How can a small protein fit a surface where aromatic rings lie among charged side chains and exposed backbone groups? Covering the rings sheds water, but polar groups buried along with them need new partners. This is the problem posed by our target, a NUDIX hydrolase from the Terrabacteria group. All structures and outcomes here are computed predictions, untested by experiment.

Target sequence: MRVANKAIIVRDEHLLVTVNSGDFPTFYLCPGGGQDHGEDAYAGLRRECREEIGCEVLVGELAFVRDYIAADHEFADQDAWAHQREAYFFCDLAPGAEPRMTDAGDLWQTGIAWLPVDGLHDQPLWPRALARWLATAEADRPRYLGNVN

Starting minibinder, 94 residues: HRRRFSREDYERIFTLAEMLKEELEEELDSPMTVTITVADDDDDDDDGDPNVTITITNDDTGVEVTLRYEDGRFVFVDDDGNEINFADFVESLR

A model of the two together, with the target as the first chain:
């Protein structure tokens, strides 16, 4: 099982995302990624944001946790099948920070975008559960989503 | 820890697989099975590209295609092992 941490950054009713492109349809992810050995989630998330959006972030409250499990167990007889636990944190940009691409960006990252929060369900934002969660009234938002996409 | 290979590479790979499953199920009106294999995590030599294989099967026809991560990119591979582009990949699953 891998552990990753993701930043929910909302400014002016827009969600900050990474743009991922190649010989395939474009998709969007929150900034963040895998937690390294010896890091806590805060340190890992700040490191990933420096790499992907070129900014220091102020890590706030935990929003939700989800699991990603994509295995056909009939063919996955080892611990090699995909399993990642993801923690999503609300984050703010440091004052005056402007997100930008860096040379340290991840596989396929070709840009950064601000998506209107009201239209996220029409965007190729992943996991799909994120748009639904953000559209849910705050009092009704679950903290653990299970294995969802 | 010593490798600058980002763990985010796996997440993008998994996201691509799930996005493709969703789009293909809608486009072809057929259930799809996605299998993702991450190679040998016990090897201390994980300095290179991730060894990930994505297989997508049309459950109605049994046709199968494979995505293999090689040299910083995905390569779409047909049943015969030939490299194909994204458009041909979609058609091969029809």
């Amino acid at each position: 099982m891998r552990v990753a941490n993701k930043a929910i950054i909302v400014r002016d009713e827009h969600l900050l995302v990474t743009v991922n492109s190649g010989d395939f349809p474009t998709f969007y992810l929150c900034p963040g990624g895998g937690q390294d050995h010896g890091e806590d989630a805060y340190a890992g998330l700040r490191r990933e944001c420096r790499e992907e959006i070129g900014c220091e972030v102020l890590v706030g409250e935990l929003a939700f946790v989800r699991d990603y499990i994509a295995a056909d167990h009939e063919f996955a007889d080892q611990d090699a099948w995909a399993h990642q636990r993801e923690a999503y944190f609300f984050c703010d940009l440091a004052p005056g920070a402007e997100p930008r691409m860096t040379d340290a960006g991840d596989l396929w990252q070709t840009g950064i975008a601000w998506l209107p929060v009201d239209g996220l369900h029409d965007q190729p934002l992943w996991p799909r559960a994120l748009a639904r969660w953000l559209a849910t009234a705050e009092a009704d938002r679950p903290r653990y989503l299970g294995n969802v996409n | 820890h010593r490798r600058r290979f980002s763990r985010e590479d796996y997440e993008r790979i998994f996201t691509l697989a799930e996005m493709l499953k969703e789009e293909l199920e809608e486009e072809l009106d057929s259930p799809m099975t996605v299998t993702i294999t991450v190679a040998d995590d016990d090897d201390d030599d994980d300095d290179g590209d991730p060894n990930v294989t994505i297989t997508i099967t049309n459950d109605d026809t049994g046709v199968e295609v494979t995505l293999r991560y090689e040299d910083g990119r995905f390569v779409f591979v047909d049943d015969d092992g030939n490299e194909i582009n994204f458009a041909d990949f979609v058609e091969s699953l029809r």

The binder's first helix supplies most of the starting interface. Its R12 reaches target N20 and the loop holding D106, L107 and W108, while its F14, T15, L16 and M19 meet target aromatics, including F24, F27, Y68 and W126. Each step mutates the running best binder, initially this design.

Step 1 makes D9→Q and R12→K in the first helix. Judged against the running best, the predicted hold on the target is neither firmer nor looser. Q9 still rests on target L107. K12 keeps the hydrogen bonds to target N20 and the L107 backbone but loses the salt bridges to E52 and D106. New contacts elsewhere may compensate. Neither mutation is kept.

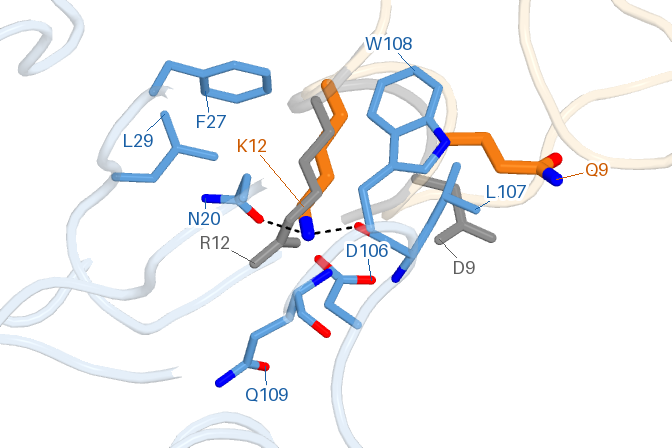
R12→K and D9→Q near target N20, D106 and L107, with old side chains gray, new ones orange and target residues blue. Here and below, any dashes link polar atoms that lie close in one sampled model; the text counts only contacts that most of the models share.

Step 2 combines E8→N, R12→I and E18→F in the same helix. The modelled association is disfavored relative to the running best. N8 gains hydrogen bonds to target R2, G34, E48 and D106, but I12 gives up arginine's hydrogen bonds and salt bridges, and F18 cannot hydrogen-bond to target Y68 and N149. These losses plausibly outweigh the gain, and the variant is dropped.

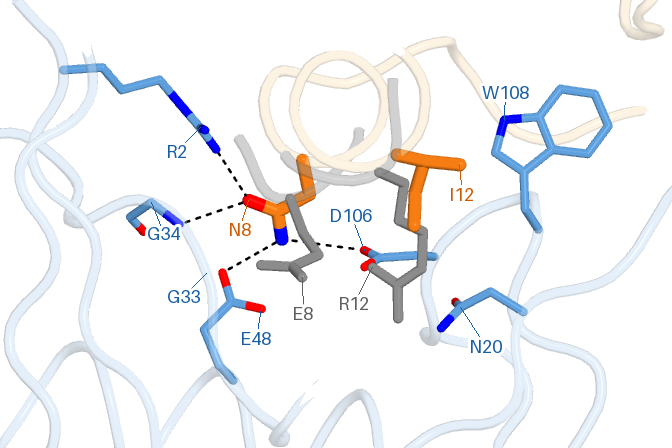
R12→I and E8→N with target R2, N20, E48 and D106.

Step 3 pairs D9→E with F86→R in the second helix. The computed verdict is strongly detrimental. Originally, D9 touches target L107 and F86 lies against target P25. The variant cannot be placed reliably on the target, so no new contacts explain the result. The starting design stays.

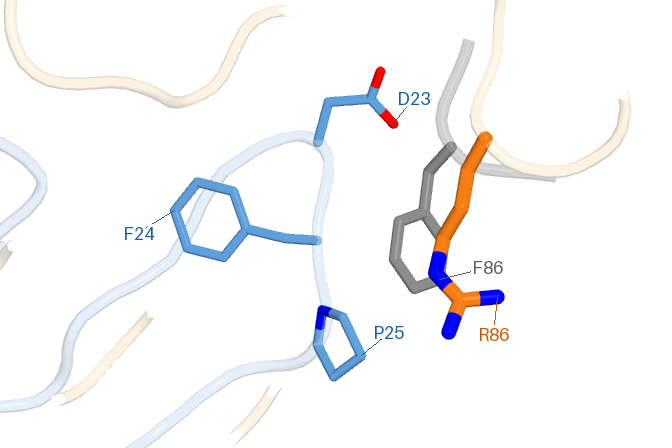
F86→R overlaid on the earlier design's pose, beside target D23, F24 and P25.

Step 4 makes F14→S and M19→Q. As far as predicted binding goes, the pair is highly detrimental and is discarded. F14 had covered target Y68 and A82, and M19 target P25, F27 and W126. No dependable binding geometry emerges, perhaps because both patches lose a hydrophobic partner at once.

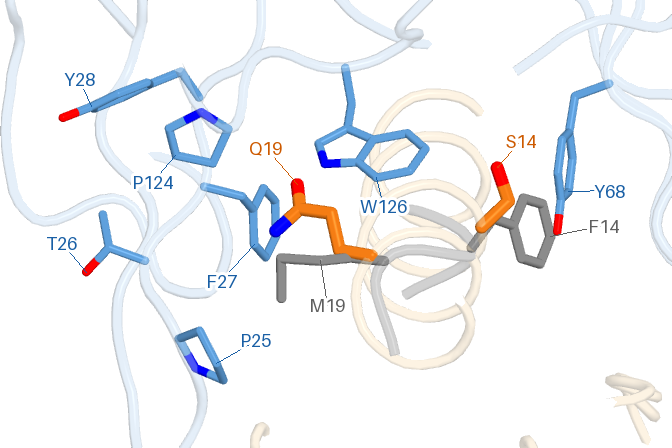
M19→Q and F14→S overlaid on the earlier pose, with target P25, F27, Y68 and W126.

Step 5 introduces E8→R, E11→R and F86→L. The expected hold is far looser than that of the running best, which stands. The old residues touched target D106, K6 and P25, respectively, and the variant's placement is uncertain. Reversing the charge at binder position 11 could turn its salt bridge with target K6 into repulsion, though the other mutations may contribute.

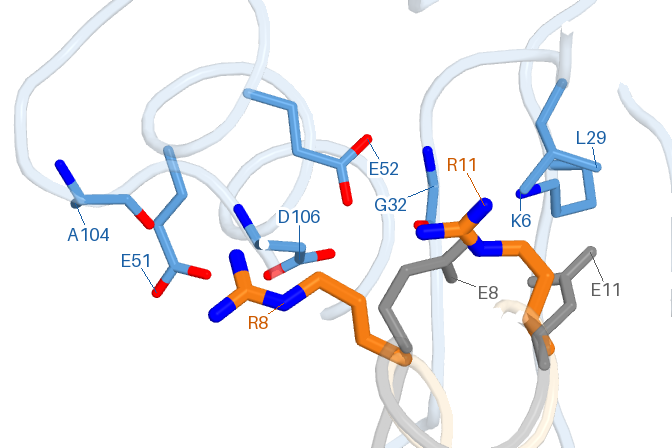
E11→R and E8→R overlaid on the earlier pose, near target K6, E52 and D106.

Step 6 makes R7→H, E18→D and M19→H along the first helix. The predicted association is favored over the running best, and all three carry forward. Where R7 lay against target R2 and G34, H7 only grazes R2 and W81. The shorter D18 keeps hydrogen bonds to target Y68 and N149 and adds one to H73. H19 retains methionine's packing while hydrogen-bonding to target W126 and the backbone of P25 and T26. A polar ring seems suited to this mixed patch, although its contribution is not isolated.

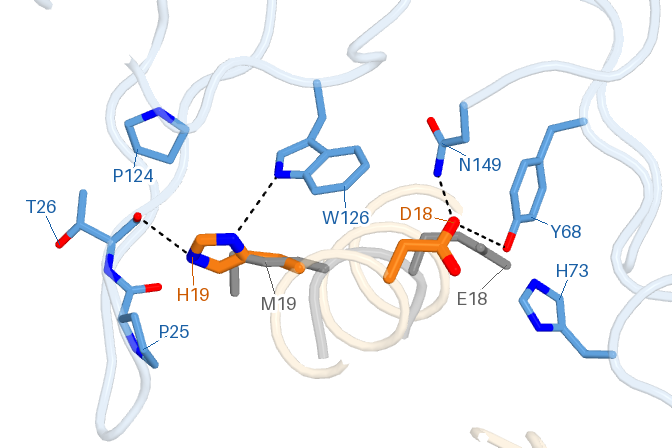
M19→H and E18→D with target P25, T26, Y68, H73, W126 and N149.

Step 7 pairs E11→I with R12→K. The modelled verdict is beneficial, and both are kept. E11 formed a salt bridge with target K6 but also sat near the like-charged target E86. I11 instead nestles against target Y68 and Q84. K12 preserves arginine's hydrogen bonds and its salt bridge to target D106. Trading a conflicted charge for packing is a plausible explanation, but isoleucine is never tried alone.

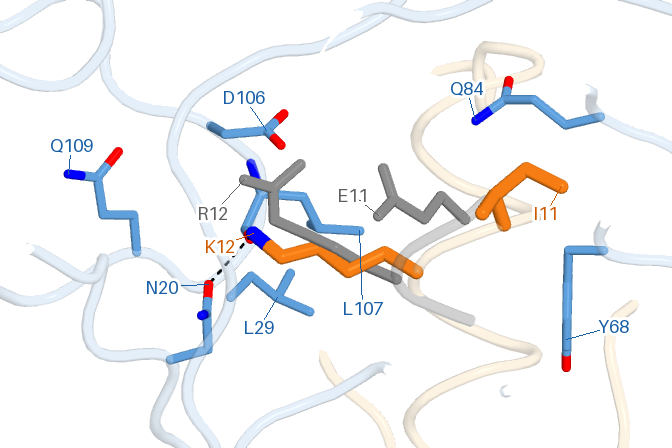
R12→K and E11→I with target N20, Y68, Q84 and D106.

Step 8 makes F5→Y in a loop and L16→M in the first helix. For predicted binding, this is detrimental, and neither is retained. Y5 loses phenylalanine's steady contact with target L107, while M16 meets the same target rings as leucine: F24, F27 and W108. The lost contact or methionine's greater flexibility could be the cost.

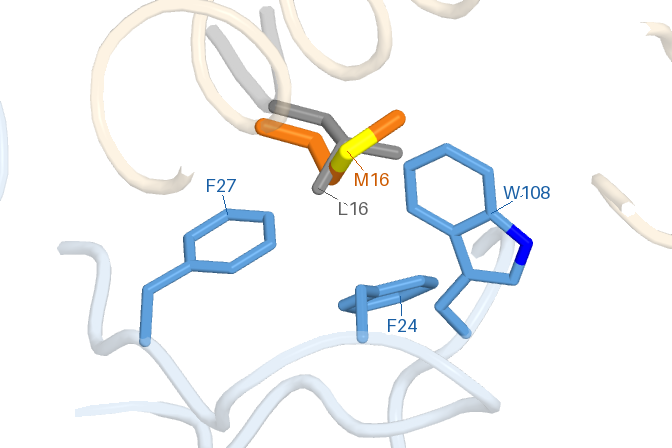
L16→M beside target F24, F27 and W108.

Step 9 combines F14→L with I36→S in the first strand. The computed hold is about as firm as before, so the running best is unchanged. F14 spans target Y68, A70, H73, F75 and A82, whereas L14 reaches only Y68. S36 merely brushes target H73 and loses the backbone hydrogen bonds to H73 and E74. New contacts from binder Y10 and F86 may offset this, but the tolerance is not fully explained.

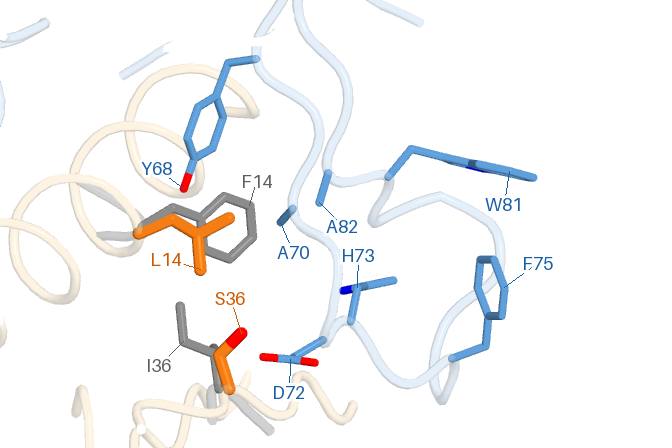
F14→L and I36→S with target Y68, A70, H73, F75 and A82.

Step 10 makes E8→D and F86→W. Association is predicted to be favored over the running best, and both carry forward. D8 keeps the hydrogen bond to the target G34 backbone, loses the one to Q84 and sits near the like-charged E48. W86 rests on target P25, as phenylalanine did. Its larger ring may cover the proline better, but the contacts offer no clear reason for the gain.

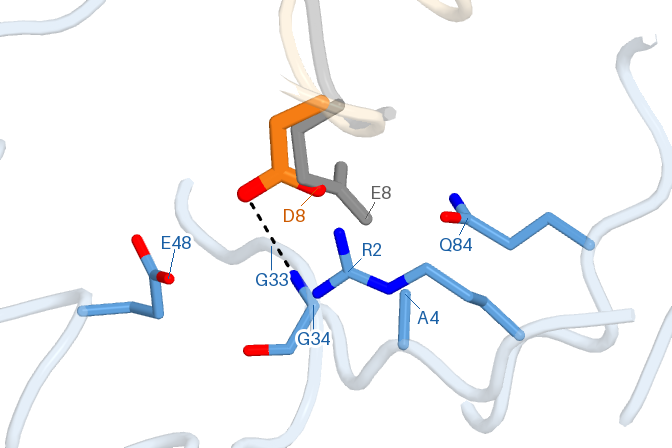
E8→D near target G33, G34, E48 and Q84.

Step 11 joins D9→E to the loop mutations D46→Y and N51→I. The computed verdict is detrimental, and the set is dropped. E9 touches target L107 just as aspartate did, and neither loop position engages the target steadily, before or after. Binder K12 loses contact with target F27 while other contacts appear, leaving the cause unclear.

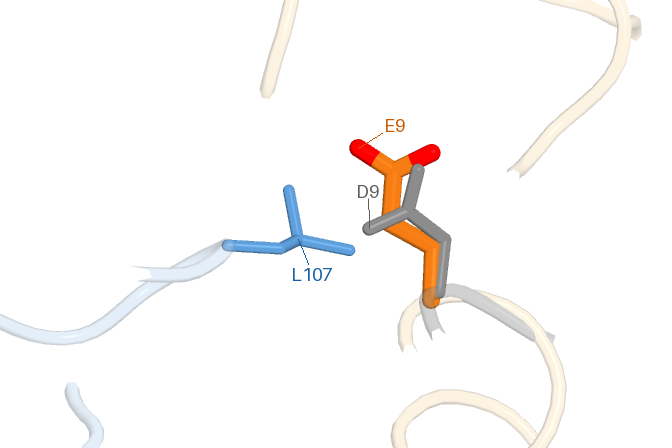
D9→E beside target L107.

Step 12 makes H7→T and, in a loop, F74→K. As far as modelled binding goes, the pair is neutral and is not adopted. T7 keeps histidine's contact with target R2, while K74 only skims target W108, where phenylalanine had packed. Neither binder ring appears indispensable.

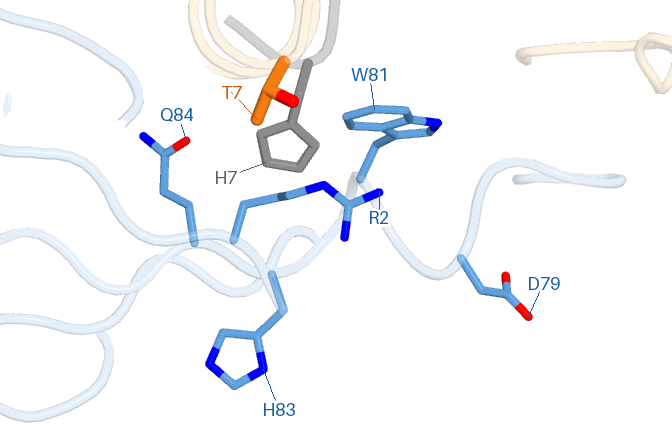
H7→T with target R2, W81, H83 and Q84.

Step 13 pairs T37→F in the first strand with F74→S. The predicted hold is looser than that of the running best, which stays. F37 loses threonine's contact with target E74, S74 scarcely reaches target W108, and binder I36 lets go of target H73. Since weaker contact at binder position 74 is tolerated in step 12, the bulky ring on the strand may be responsible.

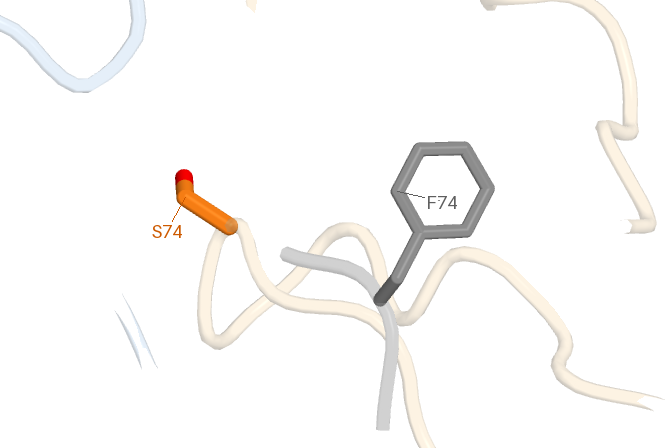
F74→S with the old binder overlaid on the new pose and no target residue near enough to draw.

Step 14 makes H7→Y and H19→F. The modelled association is disfavored relative to the running best, so both histidines remain. Y7 still meets target R2 and adds W81, A82 and a hydrogen bond to the H83 backbone. F19 packs more widely than histidine but cannot hydrogen-bond to the backbone of target P25 and T26. Extra packing may not repay leaving those polar groups without a partner.

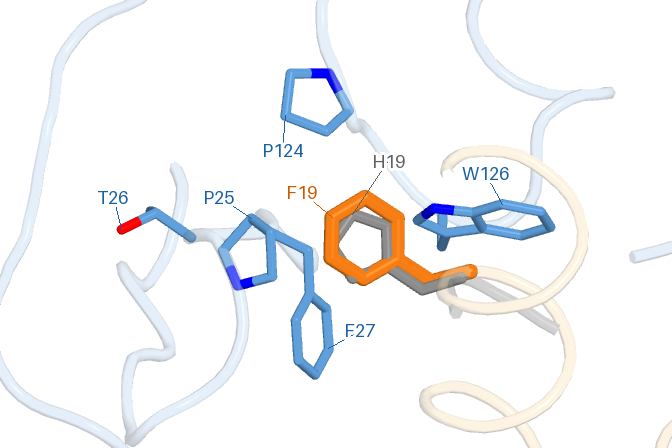
H19→F among target P25, T26, F27, P124 and W126.

Step 15 introduces F14→N, H19→W and F74→Y. The predicted verdict is strongly detrimental, and none is kept. N14 retains phenylalanine's neighbors and adds hydrogen bonds to target H73 and A80, while Y74 touches target F24 as well as W108. W19 loses the bonds to the target P25 and T26 backbone. That loss, together with a polar amide in a largely nonpolar pocket, may account for the drop.

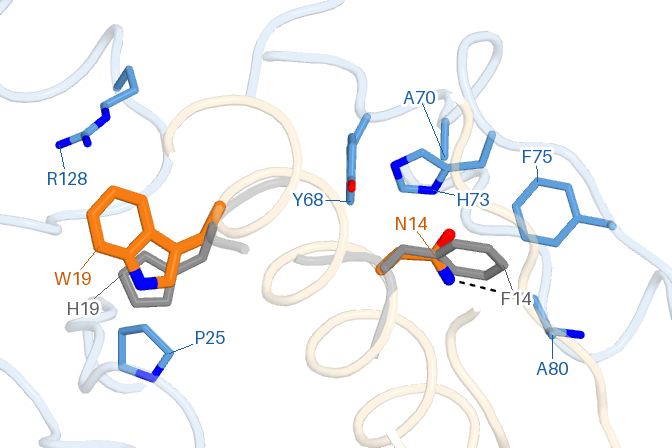
F14→N and H19→W with target P25, Y68, H73, F75 and A80.

Step 16 makes H7→Q, D18→L and, in the first strand, V38→S. For expected binding, the combination is detrimental and is set aside. Q7 adds a hydrogen bond to target R2, but L18 replaces the bonds to target Y68 and N149 with packing alone. S38 loses valine's contact with target F75 and its backbone pairing with E74 and A76. Either loss could matter, and the first echoes step 2.

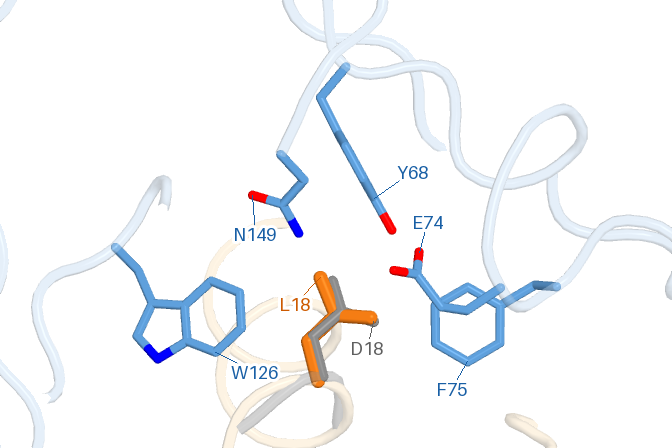
D18→L with target Y68, E74, F75, W126 and N149.

Step 17 pairs L16→H with the loop mutation E83→D. The computed hold is far looser, and the running best stands. L16 had sat among target F24, F27 and W108, and E83 near the like-charged target D23. The variant has no trustworthy placement, so we can only infer that a polar ring suits this aromatic cluster poorly.

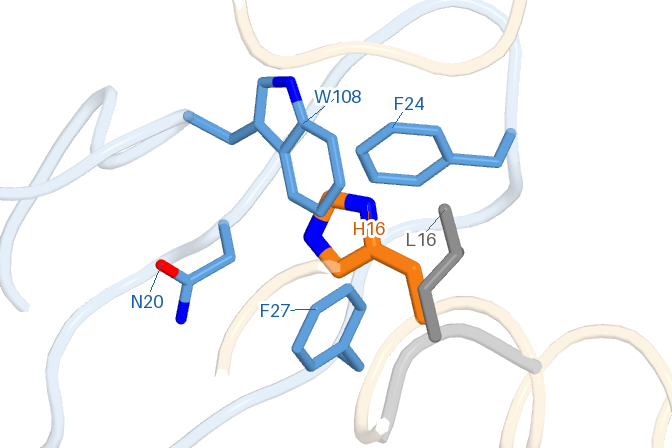
L16→H overlaid on the earlier pose, with target N20, F24, F27 and W108.

The overall best is the design from step 10, predicted to bind far better than the start. It carries R7→H, E8→D, E11→I, R12→K, E18→D, M19→H and F86→W.

Final sequence: HRRRFSHDDYIKIFTLADHLKEELEEELDSPMTVTITVADDDDDDDDGDPNVTITITNDDTGVEVTLRYEDGRFVFVDDDGNEINWADFVESLR

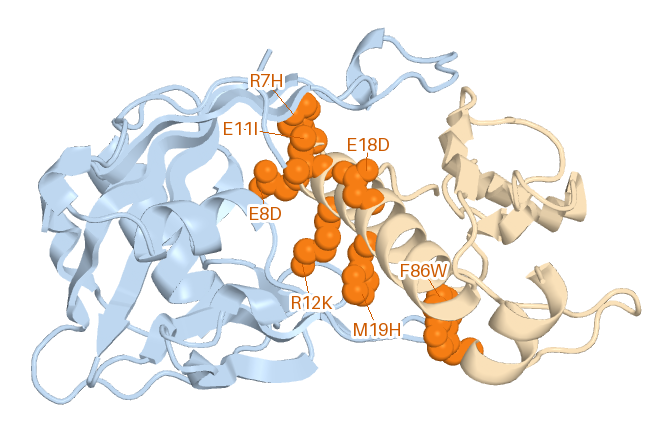
The whole final complex, with the target pale blue, the binder pale orange and side chains that differ from the start as orange spheres.

What, then, does this target want? Because the mutations come in groups, each preference is an inference. The predictions favor a helix with hydrophobic side chains at binder positions 11, 14 and 16: isoleucine against target Y68 and Q84, phenylalanine or perhaps leucine beside Y68, and leucine among F24, F27 and W108. Between these, they favor hydrogen-bonding groups: lysine or arginine at binder position 12 for target N20 and the L107 backbone, a carboxylate at 18 for target Y68 and N149, and histidine at 19 for the target P25 and T26 backbone.

Around the helix, the favored design pairs its strand residues 36 to 38 with the target loop from H73 to A76 and lays its W86 on target P25. The predictions argue against polar replacements at binder positions 14 and 16, purely hydrophobic ones at 12 and 18, and larger aromatic rings at 19. They favor matching the chemistry of each patch over simply adding contacts.